How does a binder grip a surface that mixes exposed charges with oily side chains? Charged groups give up their water reluctantly unless offered a partner, while nonpolar groups need a close fit. That is the problem posed by this site on an HMA domain-containing protein from Methanosphaera, and the binder facing it is a nanobody.

The target sequence is: MSEEVFIVEDMMCSACENTITKTLSNNENISNVNVDLETKEVTVEYDESKLDVEEILSSLDNVGFPATIKKKP

The starting nanobody is: QLQLVESGGGLVQAGGSLRLSCTASGRTRTMGWFRQGPGKEREFVALILVKVDSTYYADSVKGRFTISRDNAKNTLYLQMNSLKSEDTAVYYCAAIDEDDYERRPYFYWGKGTRVTVSS

The two are predicted to dock like this:
């Protein structure tokens, strides 16, 4: 299991959070999704042996919420 | 710098209609309308995800307000129908700059246009 944090700048409303949560939670290889509207952060716990980050990015882009990976210090 | 200029605000009777406009100085991605009523915090009204043409509305305005965009004019609209006194607020246009989001990855805001709904 891996954890990755994504930045979704276009996420400005609670309905936006719901769309993101539903989109990602439909993936059987994602075990947890946390969405923070104030920071624009989406934290995803996932099975890295079956799902890569590019698939997560593509899922978000397809519903109109393009994301970037939060850079680590 | 992305500039957003709102227009169309004014005084209108309850039950009436107004159409707000917001012209952007550059290419935009996600655009929306927010409002701040007297003594209240700024609240979400409507959002359009330009790439997928998806719209979102606050529950308080669903069925009465319509957000739309004219890509050729780079202009965002908010059609407000069946206006109520509680819709009285300063309405703000917001957008993400498509060409500068890497440096400024947050919403730019207009100065607002005032809407007053009298009963």
């Amino acid at each position: 299991m891996s954890e990755e944090v994504f930045i979704v700048e276009d996420m400005m409303c609670s309905a936006c959070e719901n769309t993101i949560t539903k989109t990602l939670s439909n993936n059987e290889n994602i075990s947890n999704v946390n969405v923070d509207l104030e920071t624009k952060e989406v934290t995803v716990e996932y099975d890295e042996s079956k799902l890569d980050v590019e698939e997560i990015l593509s899922s978000l882009d397809n519903v109109g919420f393009p994301a970037t990976i939060k850079k680590k210090p | 710098q992305l500039q957003l200029v709102e227009s169309g605000g004014g005084l209108v009777q309850a039950g009436g209609s107004l159409r707000l406009s917001c012209t952007a100085s550059g290419r935009t991605r996600t655009m929306g309308w927010f409002r701040q009523g007297p003594g209240k915090e700024r609240e979400f009204v409507a959002l359009i995800l330009v790439k997928v043409d998806s719209t979102y509305y606050a529950d308080s305005v669903k069925g009465r307000f319509t957000i739309s965009r004219d890509n050729a004019k780079n202009t965002l609209y908010l059609q407000m129908n069946s206006l109520k006194s509680e819709d009285t607020a300063v309405y703000y246009c917001a957008a993400i700059d498509e060409d500068d989001y890497e440096r400024r990855p947050y919403f730019y805001w207009g100065k607002g246009t005032r809407v007053t709904v009298s009963s």

Residues are numbered sequentially along each chain, without an antibody numbering scheme. Every structure and every effect on binding here is computed, so treat each as a plausible guess that has not been measured. Each trial makes one substitution in the parent, meaning the best nanobody so far.

Begin with the binder's Arg29, which forms a salt bridge with the target's Asp10. Is binding impaired by changing Arg29 to Asn? Yes, it is predicted to be severely impaired, and no reliable bound arrangement emerges. Asparagine is shorter and neutral, so it probably leaves the aspartate without an adequate partner.

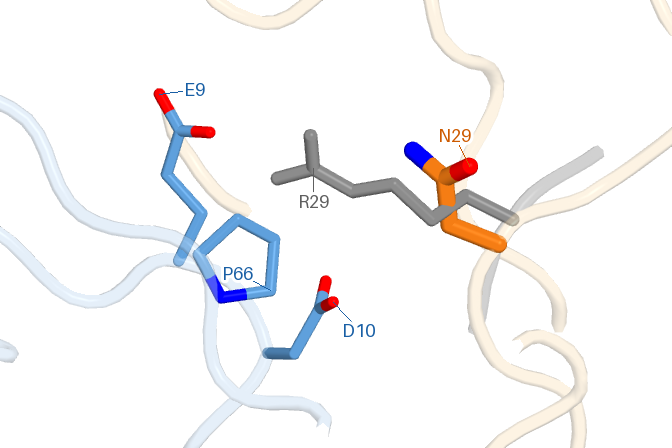
Arg29 to Asn, with the old side chain in gray, the new one in orange, and the target's Glu9, Asp10 and Pro66 in blue. In every panel, a dashed line is a polar contact in that particular model; the text goes by what most predictions agree on, which may be fewer bonds.

The binder's Pro105 rests against the target's Glu9. Does the Pro105 to Gly variant lose affinity? No, predicted affinity is about the same, and the parent stays. Glycine only grazes Glu9, which suggests that the ring's contact contributes little in this parent.

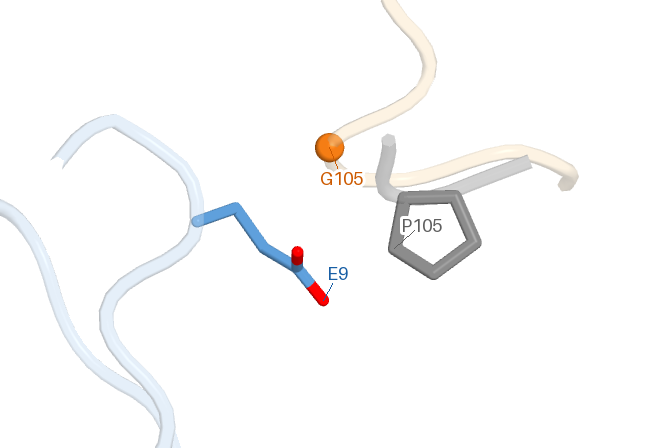
Pro105 to Gly, beside the target's Glu9.

Suppose we change Arg29 to His, again replacing the salt-bridge partner of the target's Asp10. What would happen to binding? It would probably weaken greatly. The nanobody cannot be placed with confidence, and a likely reason is that histidine, mostly uncharged at neutral pH, supplies neither the charge nor the reach of arginine.

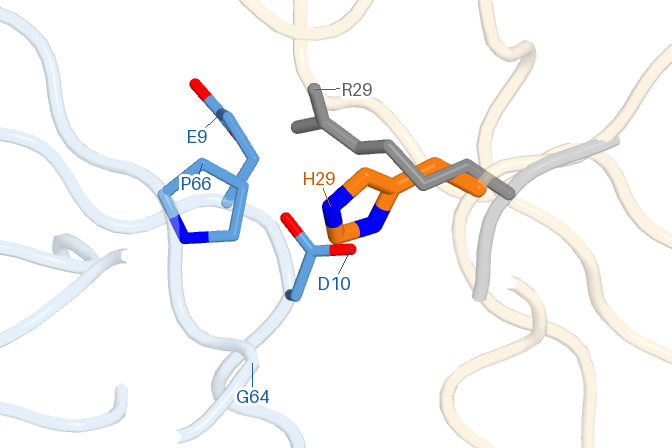
Arg29 to His, laid onto the parent's pose near the target's Glu9, Asp10, Gly64 and Pro66.

The binder's Tyr106 has no consistent contact with the target. Is binding impaired by Tyr106 to Lys? No, it is predicted to be preserved, though without a gain to carry forward. Lysine finds no lasting partner either, while the binder's Arg29 picks up a contact with the target's Pro66. Position 106 seems to matter little to the interface.

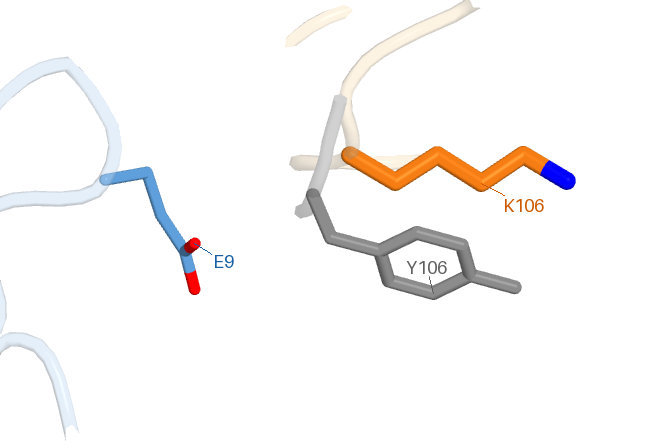
Tyr106 to Lys, shown with the target's Glu9.

The binder's Leu49 lies against the target's Gly64 and Phe65. Does the Leu49 to Tyr variant lose affinity? Yes, the predicted loss is large, and no convincing complex forms. Glycine lets a neighbor come right up to the target's backbone, and a long, rigid ring may not fit where leucine does.

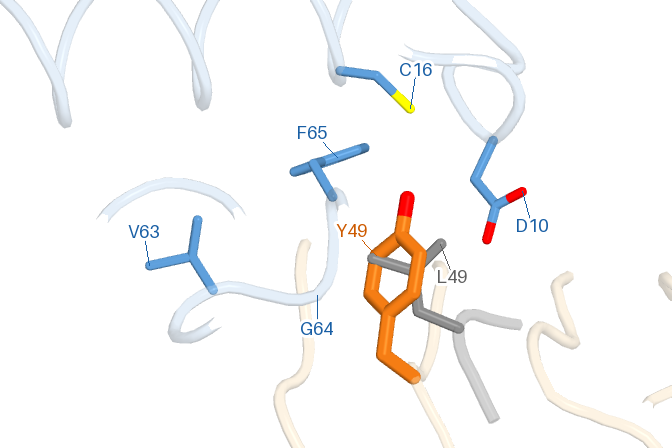
Leu49 to Tyr, among the target's Asp10, Cys16, Val63, Gly64 and Phe65.

Suppose the substitution is Arg29 to Phe, putting an aromatic ring in place of the bridge to the target's Asp10. What would binding do? It would probably weaken, though less than with asparagine or histidine. Phe29 settles on the target's Pro66, whose backbone also gains a hydrogen bond from the binder's Tyr101. The binder's Phe44 and Leu47 add contacts with the target's Met12 and Asp10 respectively, while Pro105 leaves the target's Glu9. The new packing may partly repay the lost salt bridge.

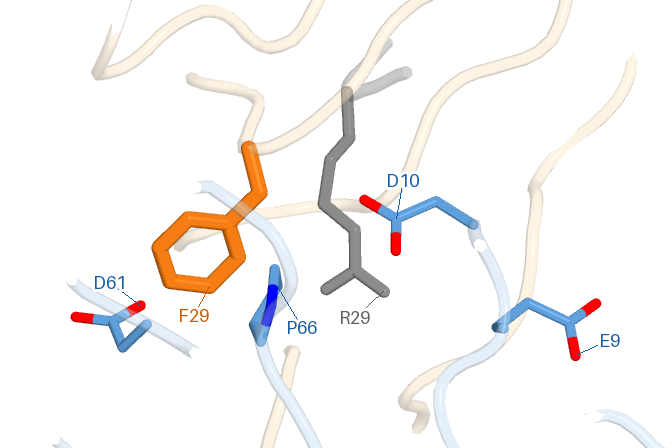
Arg29 to Phe, with the target's Glu9, Asp10, Asp61 and Pro66.

The binder's Phe107 touches the target's Met12. Is binding impaired by Phe107 to Tyr? No, modelled binding is much the same, so the parent is kept. Tyrosine holds the Met12 contact, and the binder's Arg29 adds packing against the target's Asp10. The extra hydroxyl appears to be tolerated without being useful.

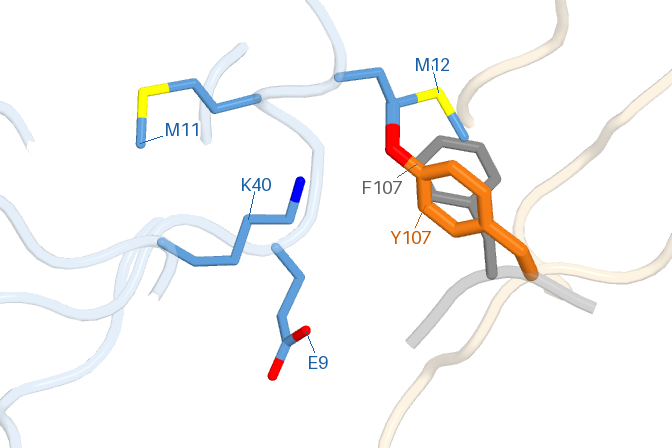
Phe107 to Tyr, near the target's Glu9, Met11, Met12 and Lys40.

The binder's Leu47 also presses on the target's Met12. Does the Leu47 to Tyr variant lose affinity? Yes, expected affinity falls sharply, and the binding orientation becomes uncertain. The binder's Phe34 and Phe107 already meet this methionine, so there may be no room for another ring.

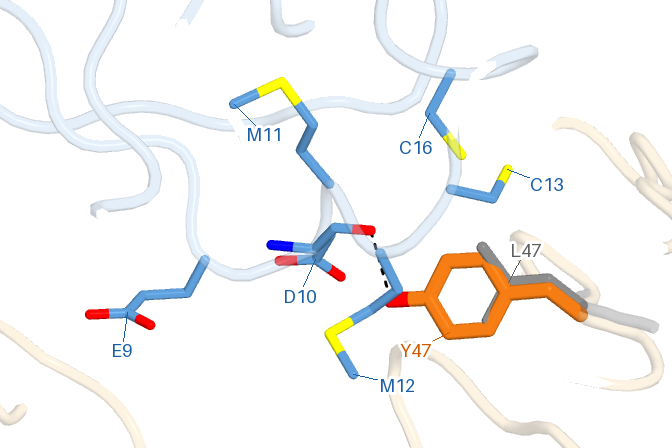
Leu47 to Tyr, with the target's Glu9 through Cys13 and Cys16.

Suppose we introduce Leu49 to His, where leucine covers the target's Gly64 and Phe65. What would happen? Binding would probably be far weaker, with no dependable placement on the target. Histidine is smaller than tyrosine, so bulk alone is an unlikely explanation. Both are flat rings bearing polar atoms, and this patch seems to prefer an aliphatic side chain.

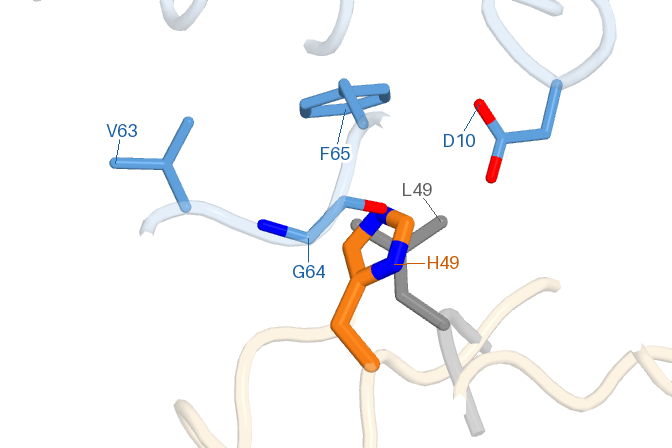
Leu49 to His, beside the target's Asp10, Val63, Gly64 and Phe65.

The binder's Lys51 makes a salt bridge with the target's Asp61. Is binding impaired by Lys51 to Arg? Not at all; it is predicted to be enhanced, and this variant becomes the parent. Arginine keeps the bridge, and elsewhere the binder's Arg104 gains a contact with the target's Ile7. Arginine's broad guanidinium group can engage a carboxylate through several hydrogen-bond donors, which may make the same charge pairing more secure.

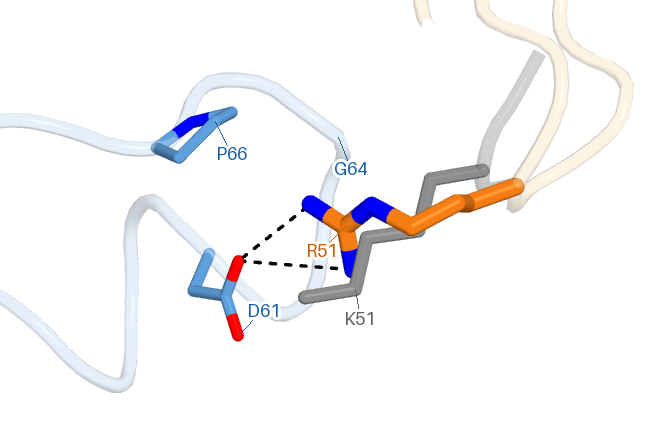
Lys51 to Arg, with the target's Asp61, Gly64 and Pro66.

With Arg51 in place, return to the binder's Leu47, which sits on the target's Met12. Does Leu47 to Tyr cost affinity in this parent? Yes, the computed loss is again large, leaving no trustworthy picture of the complex. A better interaction elsewhere apparently cannot offset a poor fit here.

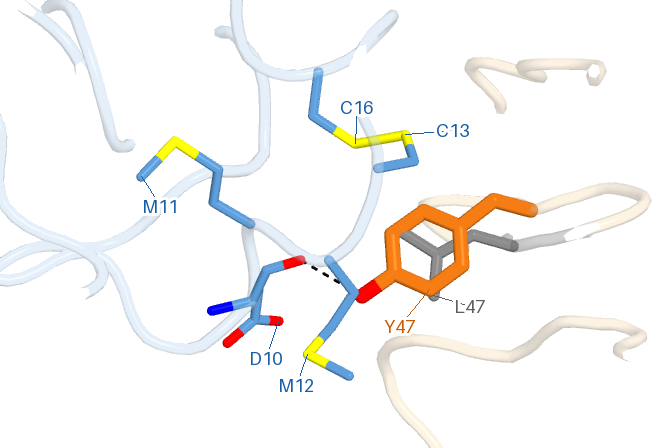
Leu47 to Tyr, shown with the target's Asp10, Met11, Met12, Cys13 and Cys16.

The binder's Arg103 lies alongside the target's Lys70. Suppose we make it Arg103 to Trp. What would happen to binding? Probably little change at all, and the parent stands. Tryptophan touches the target's Ile7 and Lys70, its backbone hydrogen-bonds to the target's Thr68, and the binder's Arg51 adds packing on the target's Asp61. These added contacts do not explain the flat result.

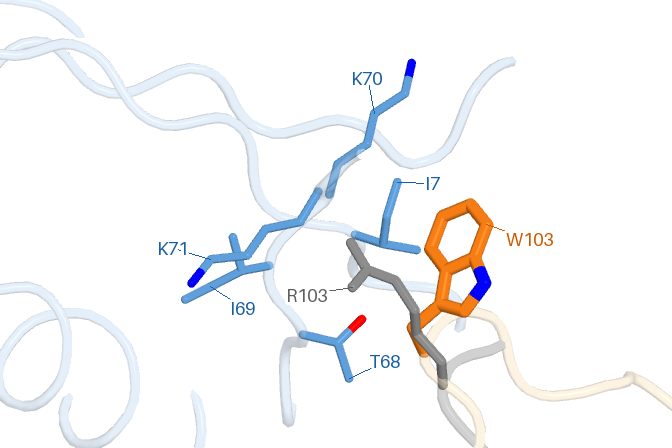
Arg103 to Trp, near the target's Ile7 and Thr68 through Lys71.

In this parent, the binder's Arg104 lies across the target's Ile7 and Glu9 and forms a salt bridge with that glutamate. Is binding impaired by Arg104 to Ile? Yes, it is predicted to suffer badly, and no clear binding mode remains. Isoleucine offers a nonpolar surface, but it presumably cannot make up for the lost charge pairing.

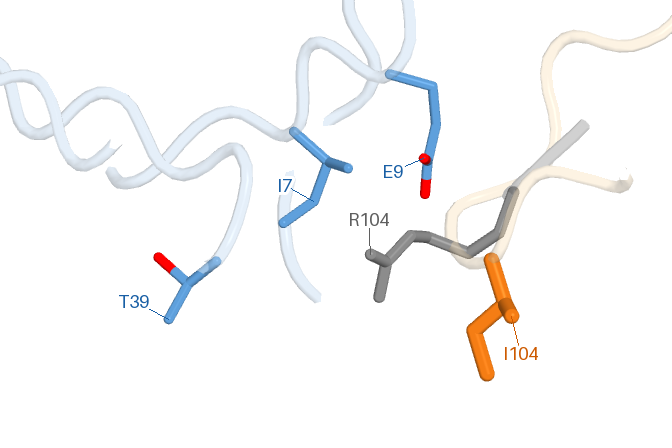
Arg104 to Ile, overlaid on the parent's pose with the target's Ile7, Glu9 and Thr39.

Take the same arginine, with its hold on the target's Ile7 and Glu9. Does the Arg104 to Val variant lose affinity? Yes, predicted affinity is lost, though less drastically. Valine still touches Glu9, but the salt bridge and the Ile7 contact are gone. Both substitutions point to a need for length and positive charge; why valine fares better than isoleucine is unclear.

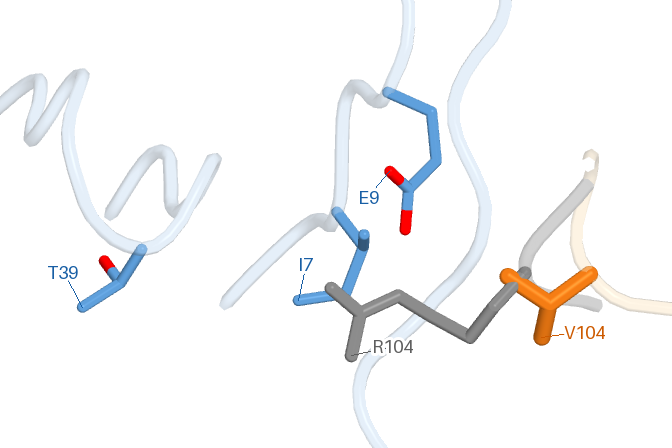
Arg104 to Val, beside the target's Ile7, Glu9 and Thr39.

Suppose we reverse a charge with Arg103 to Glu, at the position that touches the target's Lys70. What would happen to binding? It would likely improve, and this variant is the new parent. Glu103 contacts the target's Ile7 and Lys71, and its backbone hydrogen-bonds to the target's Thr68. The binder's Arg29 now reaches the target's Pro66, and Arg104 gains a salt bridge with the target's Glu41. Tryptophan makes the same backbone bond without benefit, so the likelier cause is a negative charge near the target's lysines, although Glu103 shows no salt bridge to them.

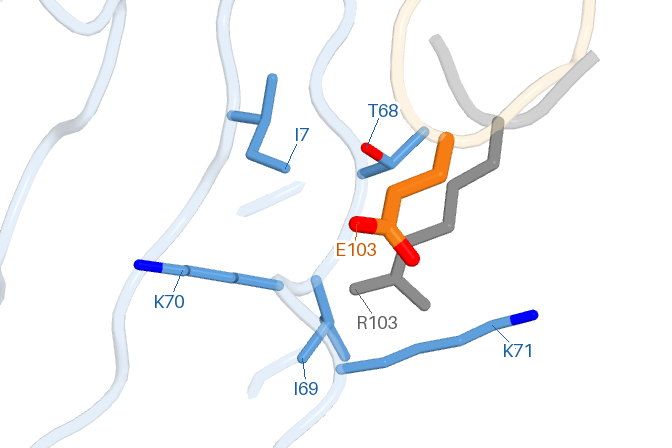
Arg103 to Glu, with the target's Ile7, Thr68, Ile69, Lys70 and Lys71.

The binder's Pro105 still leans on the target's Glu9. Is binding impaired by Pro105 to Asn? Yes, modelled binding is weaker. Asparagine keeps the Glu9 contact, but the binder's Glu103 loses its links to the target's Ile7 and Thr68, and Arg104 loses its bridge to the target's Glu41. Asparagine may shift the loop. Since glycine is tolerated in an earlier parent, either asparagine itself is awkward here or proline matters more with the present neighbors.

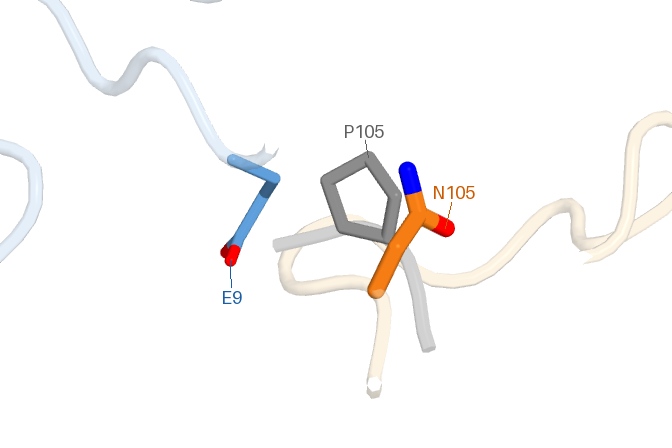
Pro105 to Asn, next to the target's Glu9.

Consider again the binder's Phe107, whose ring meets the target's Met12. Does the Phe107 to Thr variant lose affinity? No, it is predicted to gain affinity, and it becomes the parent. Threonine only brushes the target's Glu9 and Met12, so direct contacts do not account for the gain. Tyrosine makes little difference here, and perhaps a smaller side chain relieves crowding that either ring would cause.

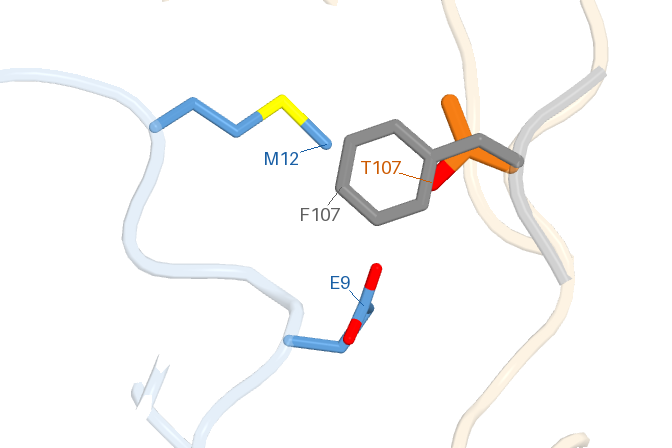
Phe107 to Thr, with the target's Glu9 and Met12.

The binder's Arg29 now both pairs with the target's Asp10 and rests on its Pro66. Suppose we introduce Arg29 to Gly. What would binding do? It would probably weaken a great deal, and the complex is no longer predicted with confidence. Glycine can offer neither the salt bridge nor the packing that seems to cushion the loss with phenylalanine.

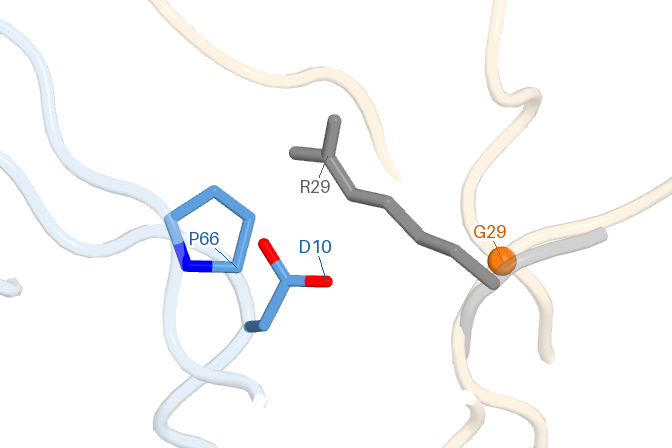
Arg29 to Gly, placed on the parent's pose near the target's Asp10 and Pro66.

The best design of the series carries Lys51 to Arg, Arg103 to Glu and Phe107 to Thr. It ranks far above the start in predicted binding, and its interface is modelled with confidence.

Its sequence is: QLQLVESGGGLVQAGGSLRLSCTASGRTRTMGWFRQGPGKEREFVALILVRVDSTYYADSVKGRFTISRDNAKNTLYLQMNSLKSEDTAVYYCAAIDEDDYEERPYTYWGKGTRVTVSS

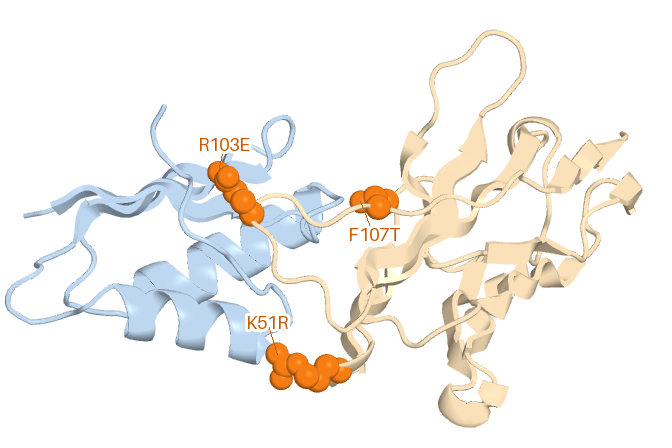
The whole final complex, with the target in pale blue, the binder in pale orange, and the side chains that differ from the start as orange spheres.

So what does this target want from a binder? The predictions favor long, positive side chains facing its acids: binder Arg29 at target Asp10, Arg51 at target Asp61, and Arg104 at target Glu9, with the binder's Thr30 adding a hydrogen bond to Asp10. Near the target's Lys70 and Lys71 the preference reverses, and glutamate does best of the residues tried at binder position 103.

For the nonpolar patches, they favor leucine at binder position 47, against the target's Met12, and at 49, against its Gly64 and Phe65, along with a small threonine over a ring at 107. The binder's Phe34, Phe44, Val52, Tyr56 and Ile96 complete the modelled interface, though no trial tests them. Position 106 accepts lysine in place of tyrosine, and 105 is safest left as proline. The predictions argue against replacing the arginines at 29 and 104 with neutral residues, putting tyrosine at 47 or a polar ring at 49, and placing asparagine at 105.